# A minibinder against a Panacea domain-containing protein

The binder covers a largely helical surface of a Panacea domain-containing protein from Porphyromonas. This surface takes in both ends of the target chain and neighbouring helices and loops, mixing aromatic, aliphatic and charged side chains.

Target sequence: MKTNLSLAQQSLLEKVLYILQKTEGLDYYRIFKILYFAERTYLAKYCRKMVEDDFCALPLGPVPTALYNAIKDRMGVFPLSKALWESIQSAGEDAQEVLLPLRSPNMDYIARHEVETLDEAITTYSTKSFNDLKELSHGDAWRGTSYCQVISSEEIAREGGLDQEELPYLQEQLEWQAIEKALY

The 89-residue starting design: MSDDRSDPERVRAAFDEQFPGFDDEAFDAFKAFFARKFGAKAAAALDLNENGAVSASQMAFLLALAEQRPEILDEFFAAHPEFSGRYKR

Modelled complex:
Amino acid sequence: MKTNLSLAQQSLLEKVLYILQKTEGLDYYRIFKILYFAERTYLAKYCRKMVEDDFCALPLGPVPTALYNAIKDRMGVFPLSKALWESIQSAGEDAQEVLLPLRSPNMDYIARHEVETLDEAITTYSTKSFNDLKELSHGDAWRGTSYCQVISSEEIAREGGLDQEELPYLQEQLEWQAIEKALY
Amino acid sequence: MSDDRSDPERVRAAFDEQFPGFDDEAFDAFKAFFARKFGAKAAAALDLNENGAVSASQMAFLLALAEQRPEILDEFFAAHPEFSGRYKR
Repeated sequence: MKTNLSLAQQSLLEKVLYILQKTEGLDYYRIFKILYFAERTYLAKYCRKMVEDDFCALPLGPVPTALYNAIKDRMGVFPLSKALWESIQSAGEDAQEVLLPLRSPNMDYIARHEVETLDEAITTYSTKSFNDLKELSHGDAWRGTSYCQVISSEEIAREGGLDQEELPYLQEQLEWQAIEKALY
Repeated sequence: MSDDRSDPERVRAAFDEQFPGFDDEAFDAFKAFFARKFGAKAAAALDLNENGAVSASQMAFLLALAEQRPEILDEFFAAHPEFSGRYKR
């Protein structure tokens, strides 16, 4: 299937589909927390973002905002929401809603260490209760961010165990990723 | 009309043109070179996809490097004449 997505949008979509394939369906709140915790681990280990989205400090914890907006756009008006809703379907109602994958992820968009990180996060968090995930996701990065603002990747990495001496590598890599995104 | 360089098909086409035949062997050599030059942490995120091929994000990385810091690639290919045909500067 041909999409009008940027590389970043395609990468995000395929990672959501990977989570959904491994879990055989999941609610979007848990998807968001799995992505957040995977991002936290990856930033601390590899000094790069693996989730091509901004996490904002919302009341129920960090939320990847472009993905959330795409899920809310059920009519699929925008490119990401269109591709998302062509690739998933909803089952159940309201608080019991589960998203199901309609296709396998294209693994060309997911590196081996990203897969390993997603697998660890899925195993750890996919079956935790809503209240447990809510509690776990209100860590220092969230607490240090103003209401509804973007949580800095540096604070996410620090929460994930990034050493102080590693901060320059992270900042350099984040600058480079911004250049990659602006170009590609 | 898309003029967007971020389109995945355009990224792959650009990569294949700039780095013809750039396979996993060349990628692994580049990763080792990058680790020696910038440290193991900086190179750790350079990673192949599940199929052992250069992933889409790594294509974007190498393309951005060729555009913004070509001297790094010049150094790599000078040190690796066995890969000289896999880079069109």

All structures here are modelled, and their effects on binding are computed, not measured. Each candidate is compared with its parent, the best design so far.

## The ends of the target chain

What does E67D do in the binder's helix 4?

Predicted affinity decreases. Binder Glu67 rests against target Leu183, and aspartate keeps the charge on a shorter side chain. Lost reach may be the cause, but the candidate cannot be placed reliably on the target.

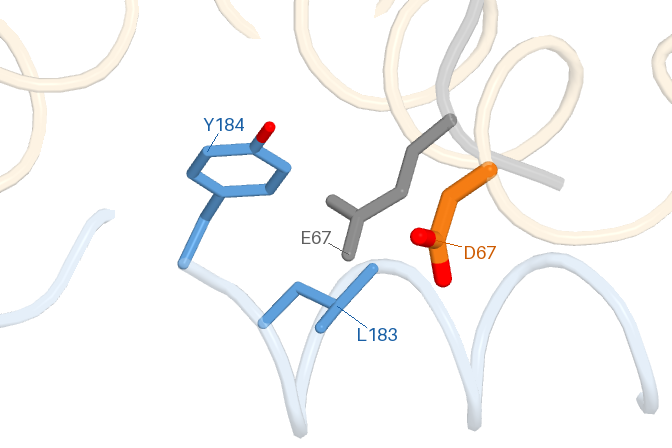
E67D is shown with the old side chain in gray, the new one in orange, and target Leu183 and Tyr184 in blue. These views use one predicted model apiece and draw its polar contacts as dashes; the text counts only contacts that most of the models share.

How does S6T fare in the binder's opening loop?

It is predicted to be very damaging. Binder Ser6 touches target Ser6 and Tyr184 and shares a backbone hydrogen bond with target Leu7. Threonine's extra methyl may crowd this close approach, though its contacts remain uncertain.

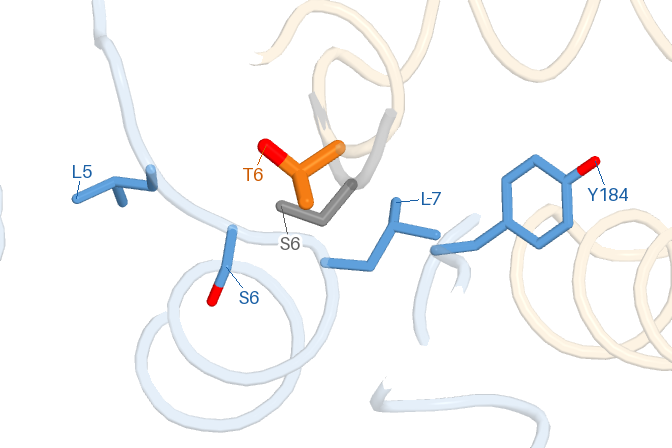
S6T is shown beside target Leu5, Ser6, Leu7 and Tyr184.

## The patch around target Ala111

What follows from the same exchange at another loop position, S55T?

Predicted affinity increases greatly. Binder Ser55 only grazes target Asp108 and Ala111, whereas threonine settles against Ala111, plausibly filling a small gap with its methyl. Binder Pro8 also gains contact with target Leu7, and binder Asn49 trades its contacts with target Asp108 and Arg112 for a hydrogen bond to the Met107 backbone. S55T is carried forward.

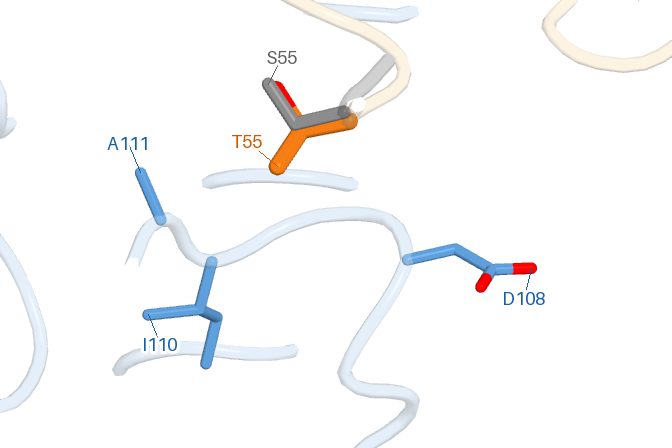
S55T is shown with target Asp108, Ile110 and Ala111.

What happens with D47V, in the same loop?

The candidate underperforms in silico by a wide margin. Binder Asp47 lies against target Arg112 and His113 and hydrogen bonds to the His113 backbone. Valine touches both residues but cannot make that bond, which probably matters. Farther off, binder Phe61 and Ala64 lose contact with target Trp176 and Tyr184, respectively.

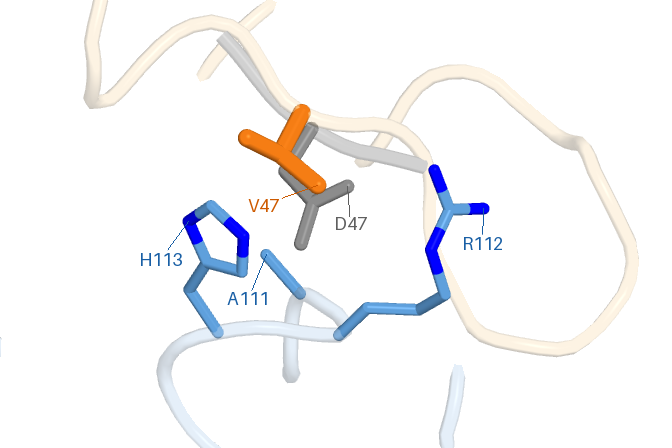
D47V is shown with target Ala111, Arg112 and His113.

And with a smaller side chain there, D47A?

Predicted affinity is far lower than the parent's. Alanine retains contact with target His113 but loses Arg112 and the hydrogen bond. Together, the two substitutions suggest that nonpolar contact cannot replace aspartate's polar interaction.

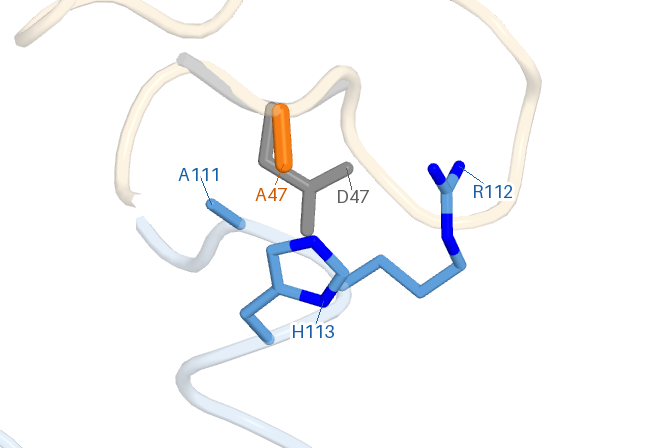
D47A is shown with target Ala111, Arg112 and His113.

## Binder helices 3 and 4 and their connecting loop

How does A45I, just past helix 3, affect the design?

It is predicted to impair binding severely. Binder Ala45 touches target Arg48, while the isoleucine candidate finds no dependable binding arrangement. A large, branched side chain may not fit here.

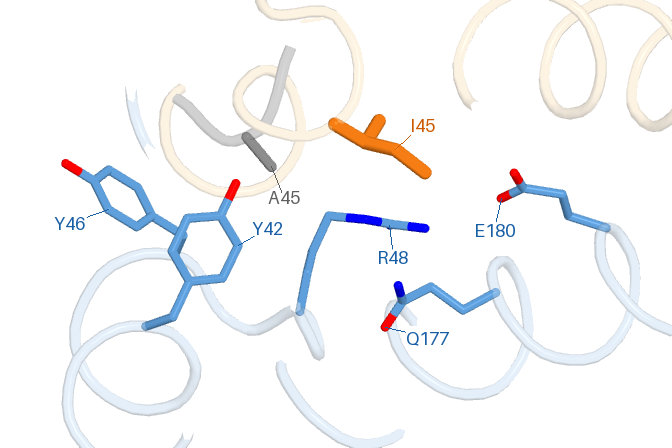
A45I is shown among target Tyr42, Tyr46, Arg48, Gln177 and Glu180.

What is the effect of K41G in helix 3?

Predicted affinity decreases sharply. Binder Lys41 forms a salt bridge with target Glu166, hydrogen bonds to the backbone of target Ala44 and Lys45, and lies along target Cys47 and Tyr169. Glycine has no side chain to do this work, which probably explains why the modelled complex becomes uncertain.

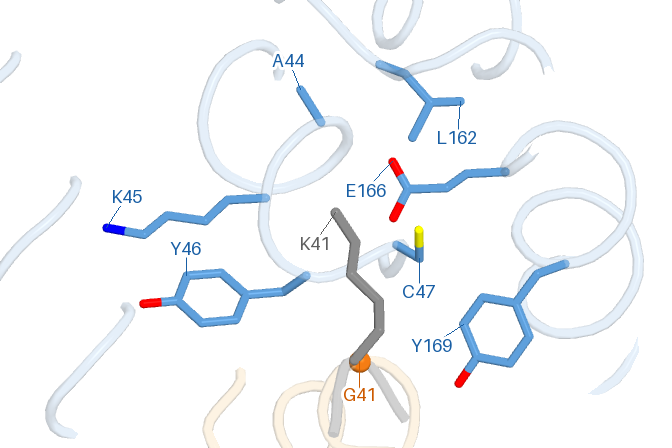
K41G is overlaid on the parent's pose, near target Ala44, Lys45, Cys47, Glu166 and Tyr169.

Where does L63F, in helix 4, leave the design?

Its predicted affinity is much lower. Binder Leu63 sits against target Tyr184. Phenylalanine is also hydrophobic, but its rigid ring may be the wrong shape; there is no trustworthy placement to confirm this.

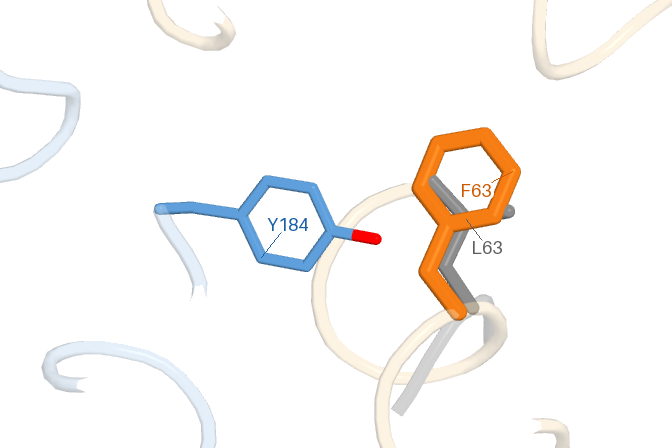
L63F is shown next to target Tyr184.

What does A45G do at the start of the connecting loop?

It is predicted to improve binding. Alanine's contact with target Arg48 gives way to a hydrogen bond between the backbones of binder Gly45 and target Tyr46. Glycine's small size and flexibility may allow a closer approach, consistent with the isoleucine result. Binder Asn49 shifts its hydrogen bonding from target Met107 to Arg112, and binder Ala56 loses its backbone bond to target Asp108. A45G joins S55T in the parent.

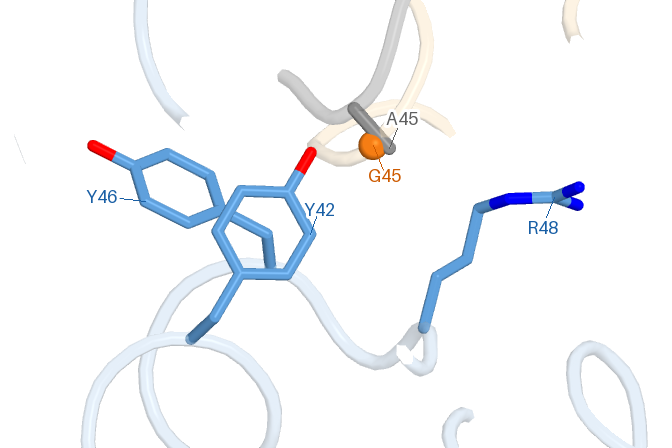
A45G is shown with target Tyr42, Tyr46 and Arg48.

How does K41W compare with this parent?

It underperforms heavily in silico. Tryptophan touches target Lys45, Cys47, Glu166 and Tyr169, but lysine's salt bridge and hydrogen bonds are gone. Taken with K41G, this suggests that the charged tip supplies something bulk cannot.

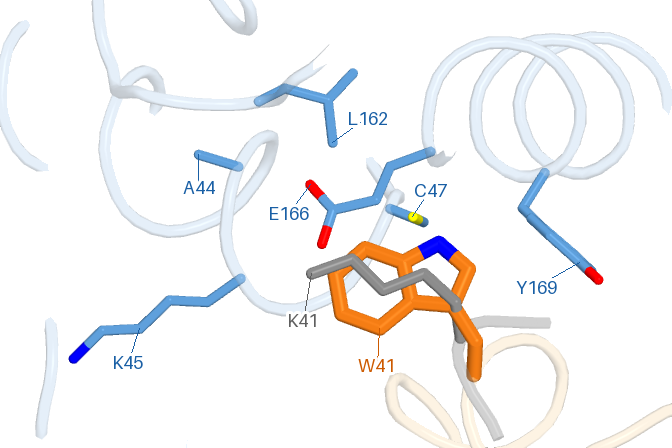
K41W is shown with target Ala44, Lys45, Cys47, Leu162, Glu166 and Tyr169.

What comes of L48F in the connecting loop?

The substitution is predicted to be highly damaging. Binder Leu48 meets target Arg112 through a hydrogen bond between their backbones. A ring might distort the loop, but the candidate's position is unresolved and the contacts do not explain the loss.

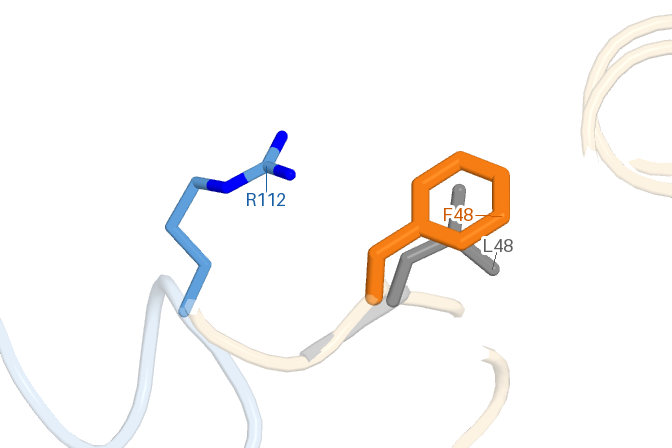
L48F is shown beside target Arg112.

## Around target Leu7

What does A56M bring to helix 4?

It is predicted to be advantageous. Binder Ala56 touches only target Tyr109. Methionine also reaches target Leu7 and Asp108 and restores the backbone bond to Asp108, so its flexible, nonpolar chain seems to fill available space. Binder Arg12 regains a salt bridge with target Asp108, and binder Asn49 again bonds to the backbone of target Met107. A56M is kept.

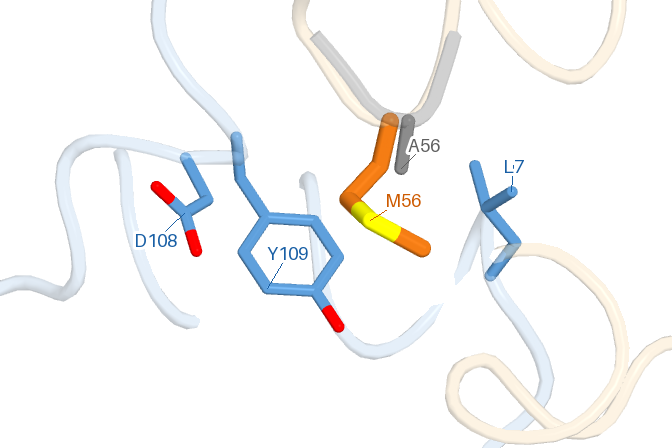
A56M is shown with target Leu7, Asp108 and Tyr109.

How does A60F fare, one helical turn along?

Predicted affinity decreases steeply. Binder Ala60 lies against target Tyr184, where there may be room for little more than a methyl. No reliable complex emerges with phenylalanine.

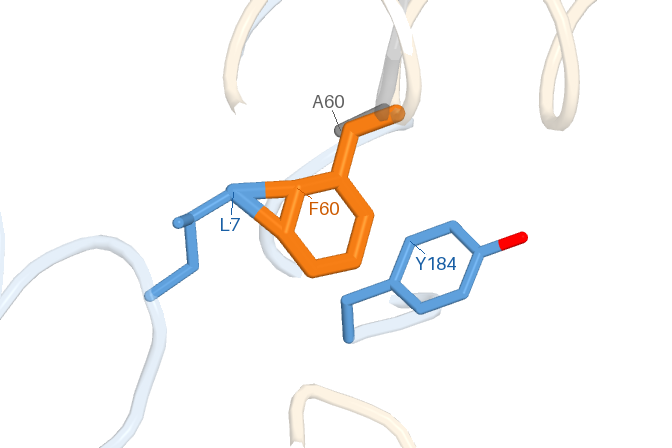
A60F is shown with target Leu7 and Tyr184.

What is the result of D7S in the opening loop?

It is predicted to be tolerated, with essentially no change. Binder Asp7 forms a salt bridge with target Lys2; serine instead touches target Ser6 and hydrogen bonds to the backbone of target Tyr184. Binder Arg5 and Ser6 lose their own hydrogen bonds to the target, so gains and losses may cancel. The parent keeps Asp7.

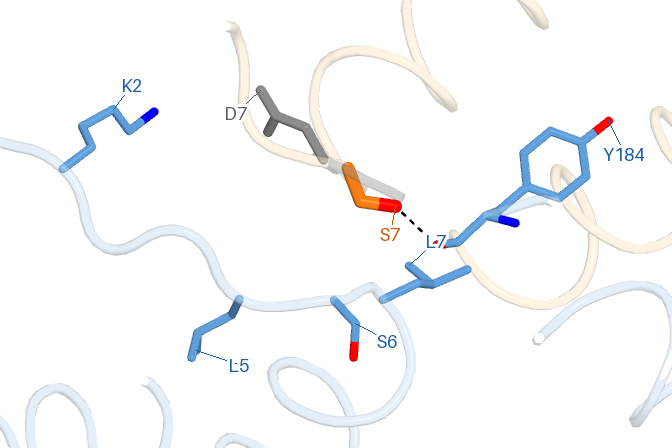
D7S is shown with target Lys2, Leu5, Ser6, Leu7 and Tyr184.

## The binder loop facing target Arg112

How does the design respond to G52W?

Predicted affinity is far lower. Binder Gly52 has no consistent contact with the target, and the candidate cannot be positioned with confidence, so contacts offer no explanation. The loop may need glycine's backbone freedom or lack room for tryptophan.

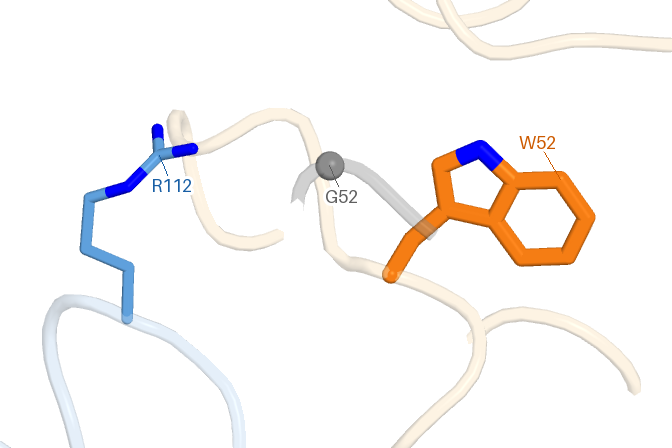
G52W is overlaid on the parent's pose, near target Arg112.

What does N49Y do in this loop?

It is predicted to impair binding greatly. Binder Asn49 hydrogen bonds to the backbone of target Met107. Tyrosine is probably too long to reproduce that geometry, although where the candidate would sit is unclear.

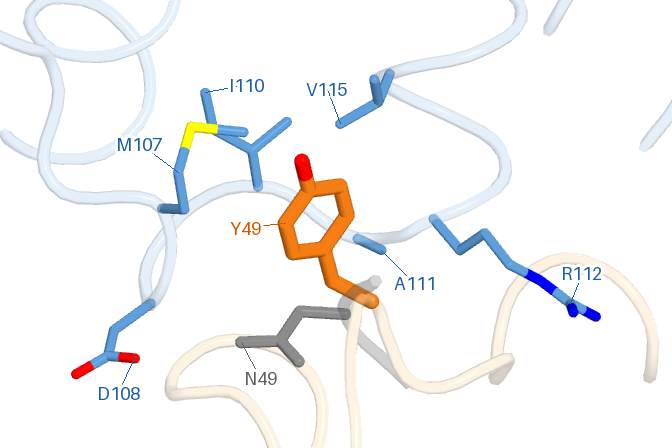
N49Y is shown among target Met107, Asp108, Ile110, Ala111, Arg112 and Val115.

## The whole interface

The best design combines A45G, S55T and A56M, and far outperforms the start in silico.

Its sequence: MSDDRSDPERVRAAFDEQFPGFDDEAFDAFKAFFARKFGAKAAAGLDLNENGAVTMSQMAFLLALAEQRPEILDEFFAAHPEFSGRYKR

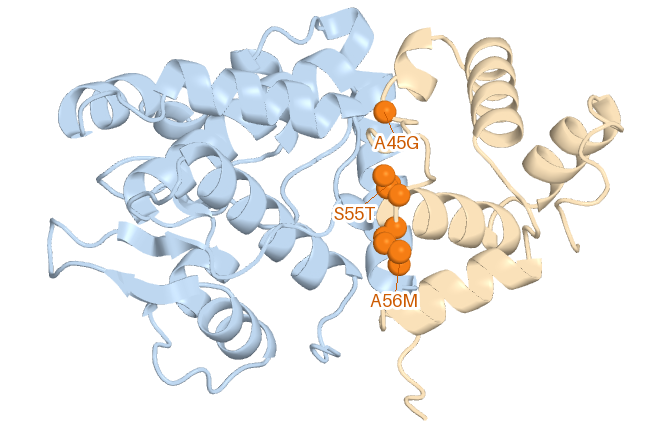
The final complex is shown with the target in pale blue, the binder in pale orange, and side chains that differ from the start as orange spheres.

The predictions favor polar anchors on the binder: Lys41 for target Glu166 and the nearby backbone, Asp47 for target Arg112 and His113, and Asn49 for the backbone of target Met107. They favor glycine at loop positions 45 and 52, threonine at 55 against target Ala111, and a long, flexible methionine at 56 reaching target Leu7 and Tyr109.

At the target's C-terminal end, they favor small binder residues at 6 and 60 and leucine at 63 around Tyr184, with glutamate at 67 reaching Leu183. Helix 4 also covers target Trp176 through positions not varied here, and binder position 7 accepts aspartate or serine.

The changes to avoid, by these predictions, are nonpolar replacements at 41 or 47, branching at 6 or 45, shortening at 67, and aromatic rings at 48, 49, 52, 60 or 63.